Student: One proline in the target has four aromatic binder side chains gathered against it. What are these two proteins?

Tutor: The target is an antitoxin from the Microgenomates group, possibly a single domain of it, and the binder is a nanobody. Every structure and binding outcome here is computed, not measured.

Student: So these are the starting sequences, each numbered straight through rather than by an antibody scheme.

Target: MFNFPKTTTVREIQRNYKKIFEEVKRTKEPIVVMKNNKPDIAIVDIKKLEELEAIASANQGFLEYLQGKAKSYKSLAHIK

Starting nanobody: QVQLQESGGGLVQAGGSLRLSCAAAGRSIFGYWIGWFRQAPGKEREFVGTMLALINFTYYADSVKGRFIISRDNAKNTVYLQMNSLKPEDTAVYYCAAARRFSDDDDDYAYWGQGTQVTVSS

Computed backbone of the complex, before any changes:
């Protein structure tokens, strides 16, 4: 998968934050603000953030479903 | 409380490739930075790279940049380490680990797998 540049710096924000915000909104890809060459802050479009939260909830729900299915199977085995 | 298990280690010739898996159970990987560390015999454990799984953001140690790729499979709750252009100095036990914040320091990772051996022969 080809990734668009996903990082920026405080200096770049100070120079042209409008371009950075427009890019985040247009691409729906988060941009990570680097400080001292390490990730510090993420700039995320609000609609994308809502989507990411929904994805995380679905993933966790699926894991819990599998865990509940295993418990039900063990319960049936115990009855026998 | 996330449980981690590495797999995919083995013997490979220099210049070759290998993909490691870090399967997570108990909790979604989306709550964590999933990091890869390695430890060669007689050396300290060293940071390889880490991923914030929720936004698919990756960060690598300089020694592996351009050769190693961290990726994820949401449906399998699994993070991968694709290792390309392998060198004998990449020989180590590889561990995956989970932290709640960005770090390249193994002390900040609370949950660890048991490790998988990677051996790169010349």

The first variant swaps Gly26→Asp and Ser28→Pro in the binder's CDR1. Gly26 grazes target Gln60, while Ser28 hydrogen-bonds to target Asn59 and, through its backbone, to Gln60. What happens?

Tutor: Predicted binding is greatly reduced, with no reliable pose. Proline lacks both a hydroxyl and a backbone NH, which may matter against this polar stretch of helix, though the added charge could also contribute.

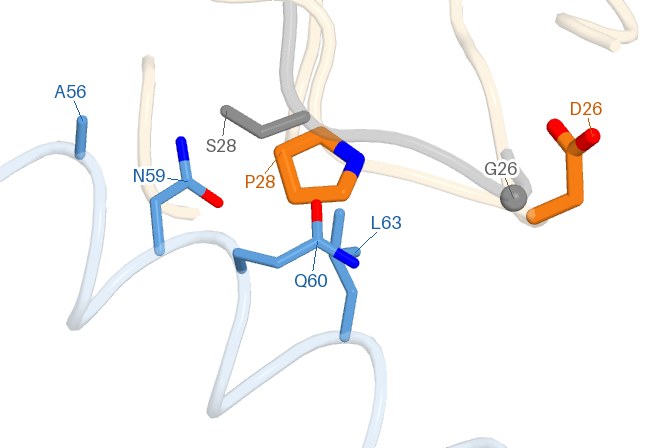
Gly26→Asp and Ser28→Pro overlaid on the earlier pose near target Asn59 and Gln60, with old side chains gray, new ones orange and target residues blue. The close-ups each come from a single predicted structure, whose polar contacts are dashed; only those that persist from model to model count as bonds in the text.

Student: What about Gly26→Thr and Ser28→Thr, at those same spots?

Tutor: Predicted binding is improved, and this becomes the current lead. Both threonines make backbone hydrogen bonds to target Gln60, and Thr28 rests against Asn59 and Gln60. Threonine probably adds packing surface while staying small and polar.

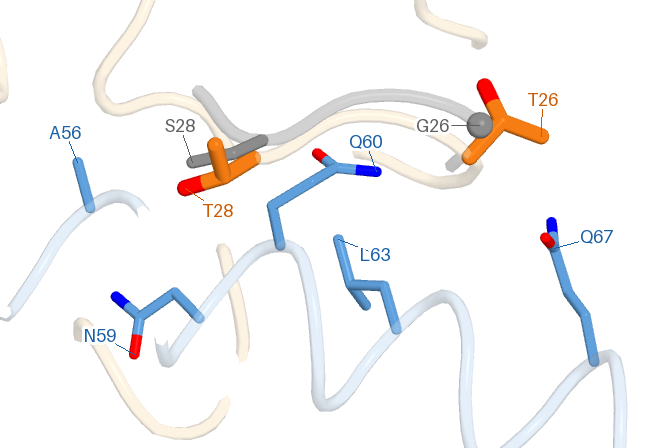
Gly26→Thr and Ser28→Thr beside target Asn59, Gln60 and Leu63.

Student: Arg27 only brushes target Gln60 and Leu63, and Trp33 lies on that proline, Pro39. How do Arg27→Asn and Trp33→Phe fare?

Tutor: They leave predicted binding sharply reduced and the placement uncertain. A smaller ring may cover the proline less well, but the two swaps can't be separated.

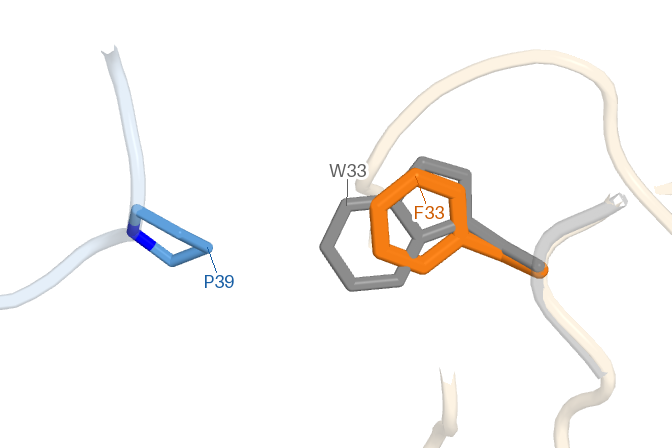
Trp33→Phe overlaid on the earlier pose, with target Pro39.

Student: Next is Arg27→His, with Thr58→Pro in CDR2, where the threonine hardly reaches target Phe4.

Tutor: With improved predicted binding, this is now the current lead. His27 stays peripheral, but Pro58 and binder Asn56 both settle against target Phe4. Proline suits an aromatic face and may stiffen the loop, although histidine could share the credit.

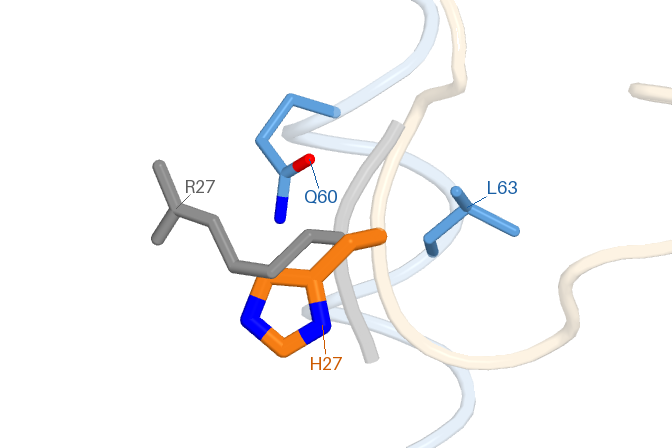
Arg27→His near target Gln60 and Leu63.

Student: And His27→Tyr with Tyr59→Ala? His27 skims the target helix, while Tyr59 lies against target Lys38 and Pro39.

Tutor: Predicted binding is heavily reduced, and no dependable pose emerges. Alanine likely leaves a gap where the ring covered the proline and lysine.

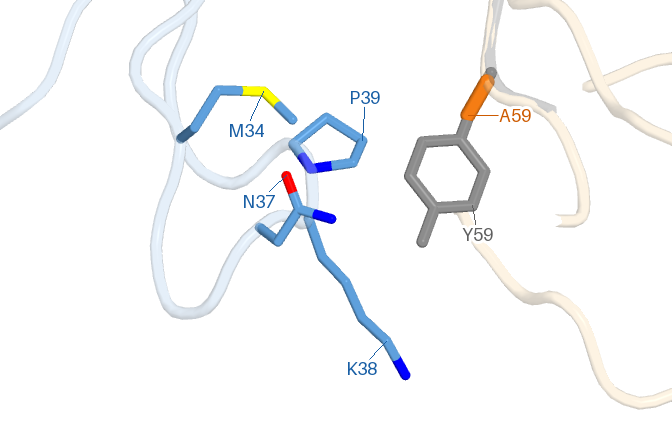
Tyr59→Ala overlaid on the earlier pose, with target Lys38 and Pro39.

Student: Thr26 now touches target Gln67, and Phe57 spans target Pro5, Thr7, Val32 and Pro39. What do Thr26→Ile and Phe57→Val do?

Tutor: The result is greatly reduced predicted binding, without a clear pose. Valine is hydrophobic, but probably too short to bridge that patch.

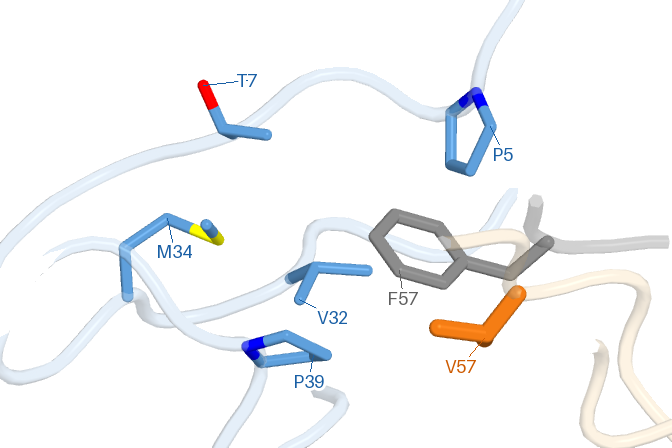
Phe57→Val among target Pro5, Thr7, Val32 and Pro39.

Student: Suppose Thr26→Gly and Pro58→Ala, at the contacts with target Gln67 and Phe4?

Tutor: Predicted binding is reduced. Gly26 only skims the helix, and both Ala58 and binder Asn56 lose hold of target Phe4. Binder Phe30 and Tyr59 also slip from target Asn59 and Lys38, respectively, suggesting a looser fit overall.

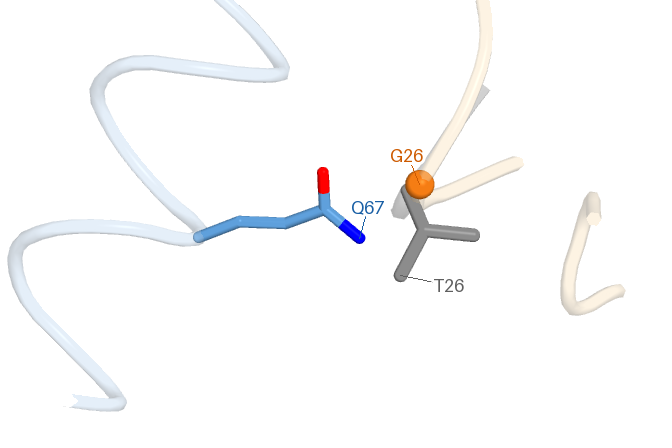
Thr26→Gly beside target Gln67.

Student: How about Trp33→Met, over target Pro39, and Leu54→Val, against target Leu52?

Tutor: Predicted binding is much reduced, and the nanobody finds no convincing position. Both side chains shrink, so lost hydrophobic coverage at either site is plausible.

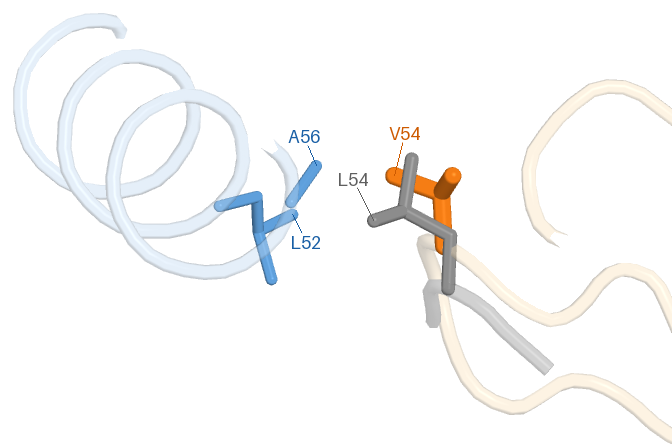
Leu54→Val near target Leu52 and Ala56.

Student: Then Thr26→Ile, by target Gln67, with Phe57→Ser, on the patch around target Val32?

Tutor: Here predicted binding is greatly reduced and the pose unresolved. Small, polar serine seems ill suited to that largely nonpolar surface, though Ile26 accompanies it just as it did valine.

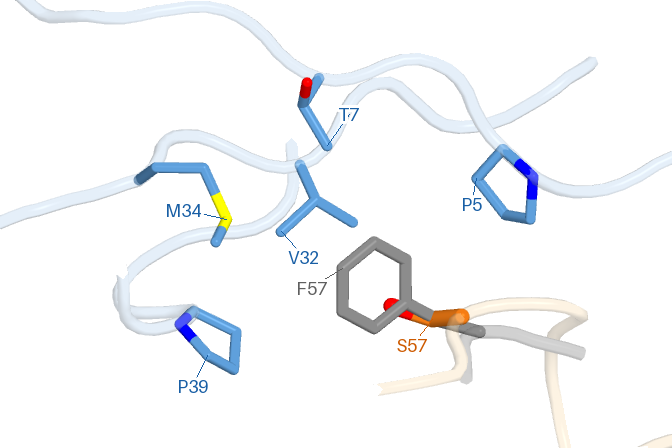
Phe57→Ser overlaid on the earlier pose, with target Pro5, Thr7, Val32 and Pro39.

Student: Leu54 meets target Leu52, and Asp104 in CDR3 forms a salt bridge with target Lys38. What follows from Leu54→Ile and Asp104→Tyr?

Tutor: Sharply reduced predicted binding. Ile54 still meets Leu52, but Tyr104 merely leans on Lys38, while binder Tyr59 trades that lysine for a hydrogen bond to target Asn37's backbone. The missing charge pair is the likeliest cause.

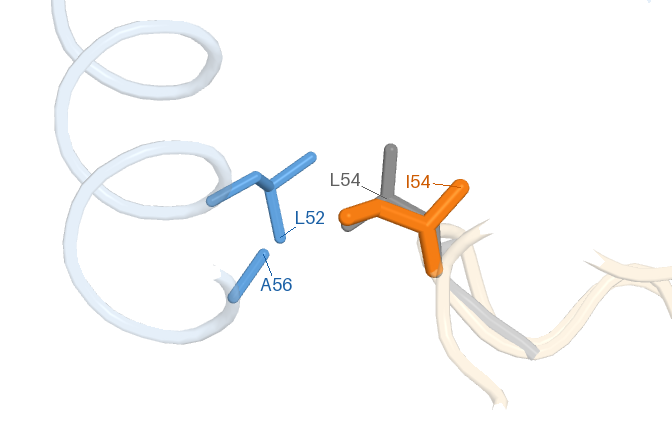
Leu54→Ile near target Leu52 and Ala56.

Student: Consider Thr28→Leu and Phe30→Met. Thr28 holds target Gln60, and Phe30 covers target Ile55, Ala56 and Asn59.

Tutor: Predicted binding is reduced. Leu28 reaches target Leu63 but loses the backbone hydrogen bond to Gln60, Met30 keeps only Ile55 and Ala56, and binder Thr26 leaves target Gln67. Leucine's bulk may shift the loop.

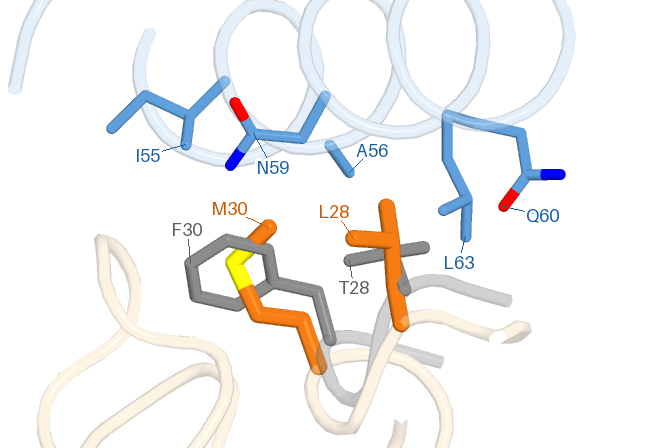
Thr28→Leu and Phe30→Met along target Ile55, Ala56, Asn59, Gln60 and Leu63.

Student: What of Phe30→Trp on that helix, plus Phe102→Ile, where the ring sits against target Lys38 and Pro39?

Tutor: No trustworthy pose appears, and predicted binding is greatly reduced. Tryptophan may crowd the helix, or isoleucine may lack the flat face that suits proline.

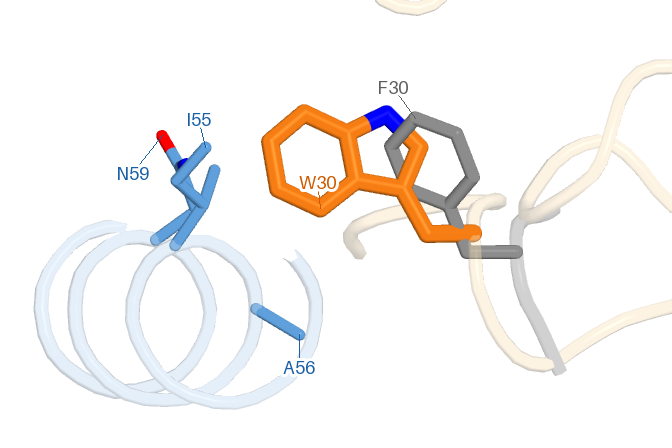
Phe30→Trp by target Ile55, Ala56 and Asn59.

Student: Tyr59 and Phe102 both contact target Lys38 and Pro39. What if we take Tyr59→Val and Phe102→Tyr?

Tutor: Predicted binding ends up heavily reduced. Tyr102 keeps both contacts, but Val59 reaches only Pro39, and binder Asp104 loses its salt bridge. The original rings may together position the lysine for pairing.

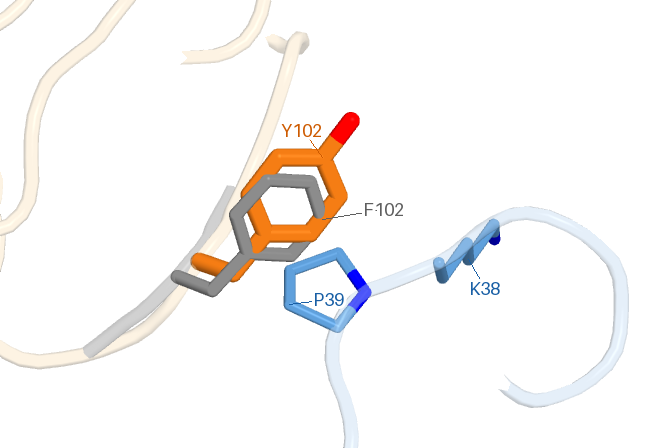
Phe102→Tyr against target Lys38 and Pro39.

Student: And Thr28→Asn, at target Gln60, with Asp104→Thr, at the Lys38 salt bridge?

Tutor: Predicted binding is greatly reduced. Asn28 keeps Gln60 and adds a hydrogen bond to target Ala56's backbone, but Thr104 has no stable partner and binder Tyr59 leaves Lys38. Again, the lost charge looks responsible.

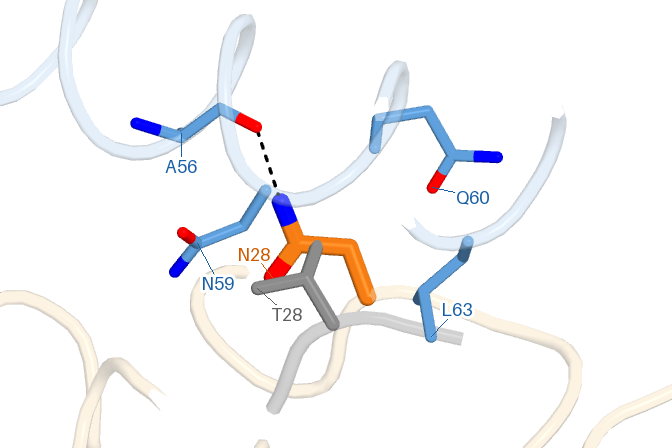
Thr28→Asn near target Ala56, Asn59 and Gln60.

Student: How does Phe30→Leu do with Tyr59→Lys? Those rings rest on the target's helix and its Lys38–Pro39 pair, respectively.

Tutor: Predicted binding is much reduced, with the placement unclear. Two rings disappear, and the new lysine could repel target Lys38.

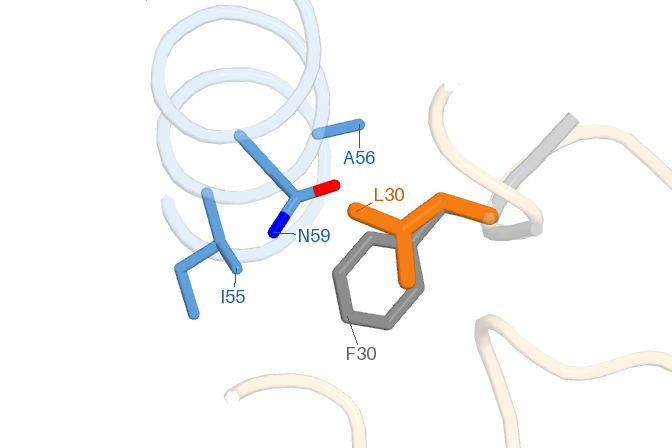
Phe30→Leu overlaid on the earlier pose, with target Ile55, Ala56 and Asn59.

Student: Now Leu54→Met, against target Leu52, and Asp104→Glu, opposite target Lys38?

Tutor: Predicted binding is improved, making this the current lead. Met54 stays on Leu52 and Glu104 keeps the salt bridge, while binder Phe30 lets go of target Asn59. The contacts don't explain the gain, but longer, flexible side chains may meet the same partners more comfortably.

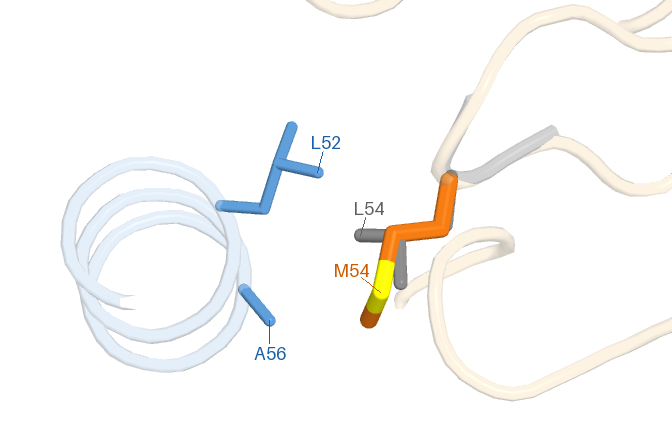
Leu54→Met near target Leu52 and Ala56.

Student: In this lead, Thr26 and Thr28 both make backbone hydrogen bonds to target Gln60, and touch target Gln67 and Asn59, respectively. What about Thr26→Ile and Thr28→Ser?

Tutor: Predicted binding is reduced. Ile26 keeps Gln67 but loses its hydrogen bond, while Ser28 keeps its bond but no longer nestles against Gln60, perhaps for want of a methyl group. Since a pose survives with Ile26, the Phe57 swaps probably drove those earlier large losses.

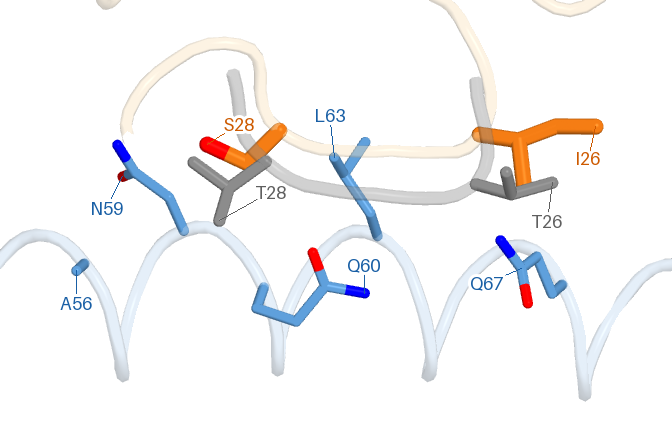
Thr26→Ile and Thr28→Ser beside target Asn59, Gln60 and Gln67.

Student: Take Phe30→Trp, over target Ile55 and Ala56, with Tyr59→Leu, against target Lys38 and Pro39.

Tutor: That gives sharply reduced predicted binding and no settled pose. Leucine may be a poor substitute for a ring, and tryptophan may be too large, but neither is tested alone.

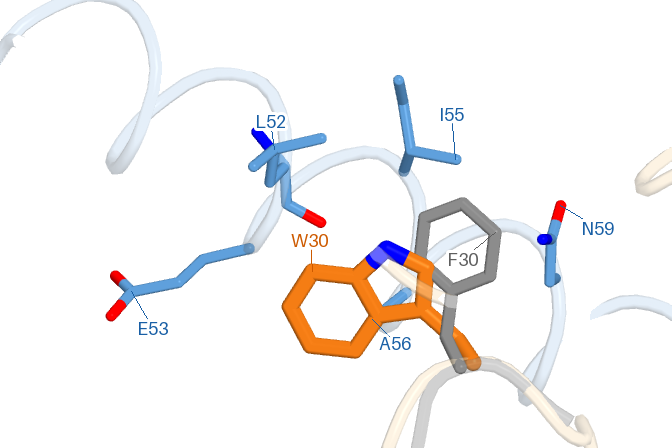
Phe30→Trp overlaid on the earlier pose, with target Leu52, Ile55, Ala56 and Asn59.

Student: What happens with Phe57→Ala and Phe102→Leu? Both rings touch target Pro39, with Phe57 extending to Val32 and Phe102 to Lys38.

Tutor: Predicted binding is greatly reduced, and the pose cannot be pinned down. Removing both rings likely strips much of the proline's cover.

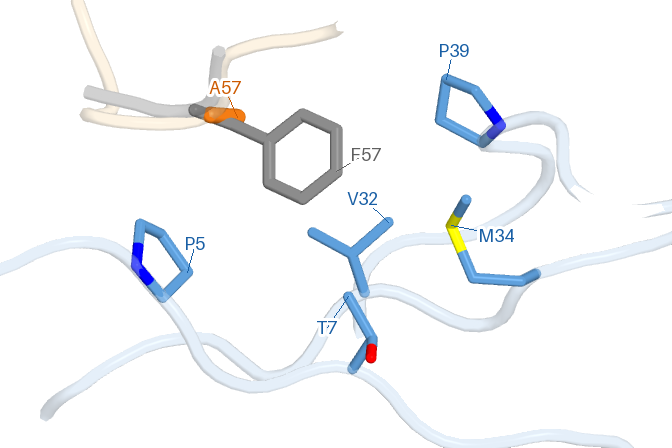
Phe57→Ala overlaid on the earlier pose, with target Pro5, Thr7, Val32 and Pro39.

Student: Which design is best overall?

Tutor: The current lead, carrying Gly26→Thr, Arg27→His, Ser28→Thr, Leu54→Met, Thr58→Pro and Asp104→Glu. Its predicted binding is greatly improved over the start, though the modelled interface is only moderately confident.

Final nanobody: QVQLQESGGGLVQAGGSLRLSCAAATHTIFGYWIGWFRQAPGKEREFVGTMLAMINFPYYADSVKGRFIISRDNAKNTVYLQMNSLKPEDTAVYYCAAARRFSEDDDDYAYWGQGTQVTVSS

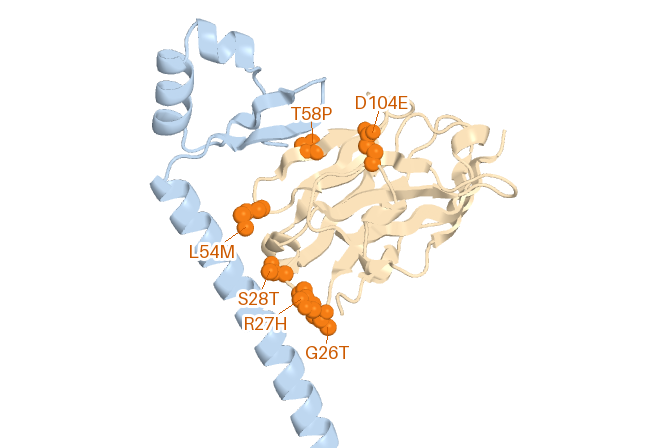
The final complex, target pale blue and binder pale orange, with side chains that differ from the start as orange spheres.

Student: So what does this target want from a binder?

Tutor: The predictions favor aromatic rings around target Pro39, from binder Trp33, Phe57, Tyr59 and Phe102, and an acid at binder position 104 to pair with target Lys38.

Along the target helix, they favor small, polar threonines at binder positions 26 and 28 by Gln60, phenylalanine at 30 over Ile55 and Ala56, and a flexible hydrophobic residue such as methionine at 54 against Leu52. Binder Pro58 and Asn56 engage target Phe4, with framework Ile69 and Ser71 extending the contact to target Phe2.

They disfavor shrinking the rings around the proline, neutralizing position 104, replacing Phe30, or putting proline or leucine at 28. Because every swap comes paired with another, these preferences remain inferences.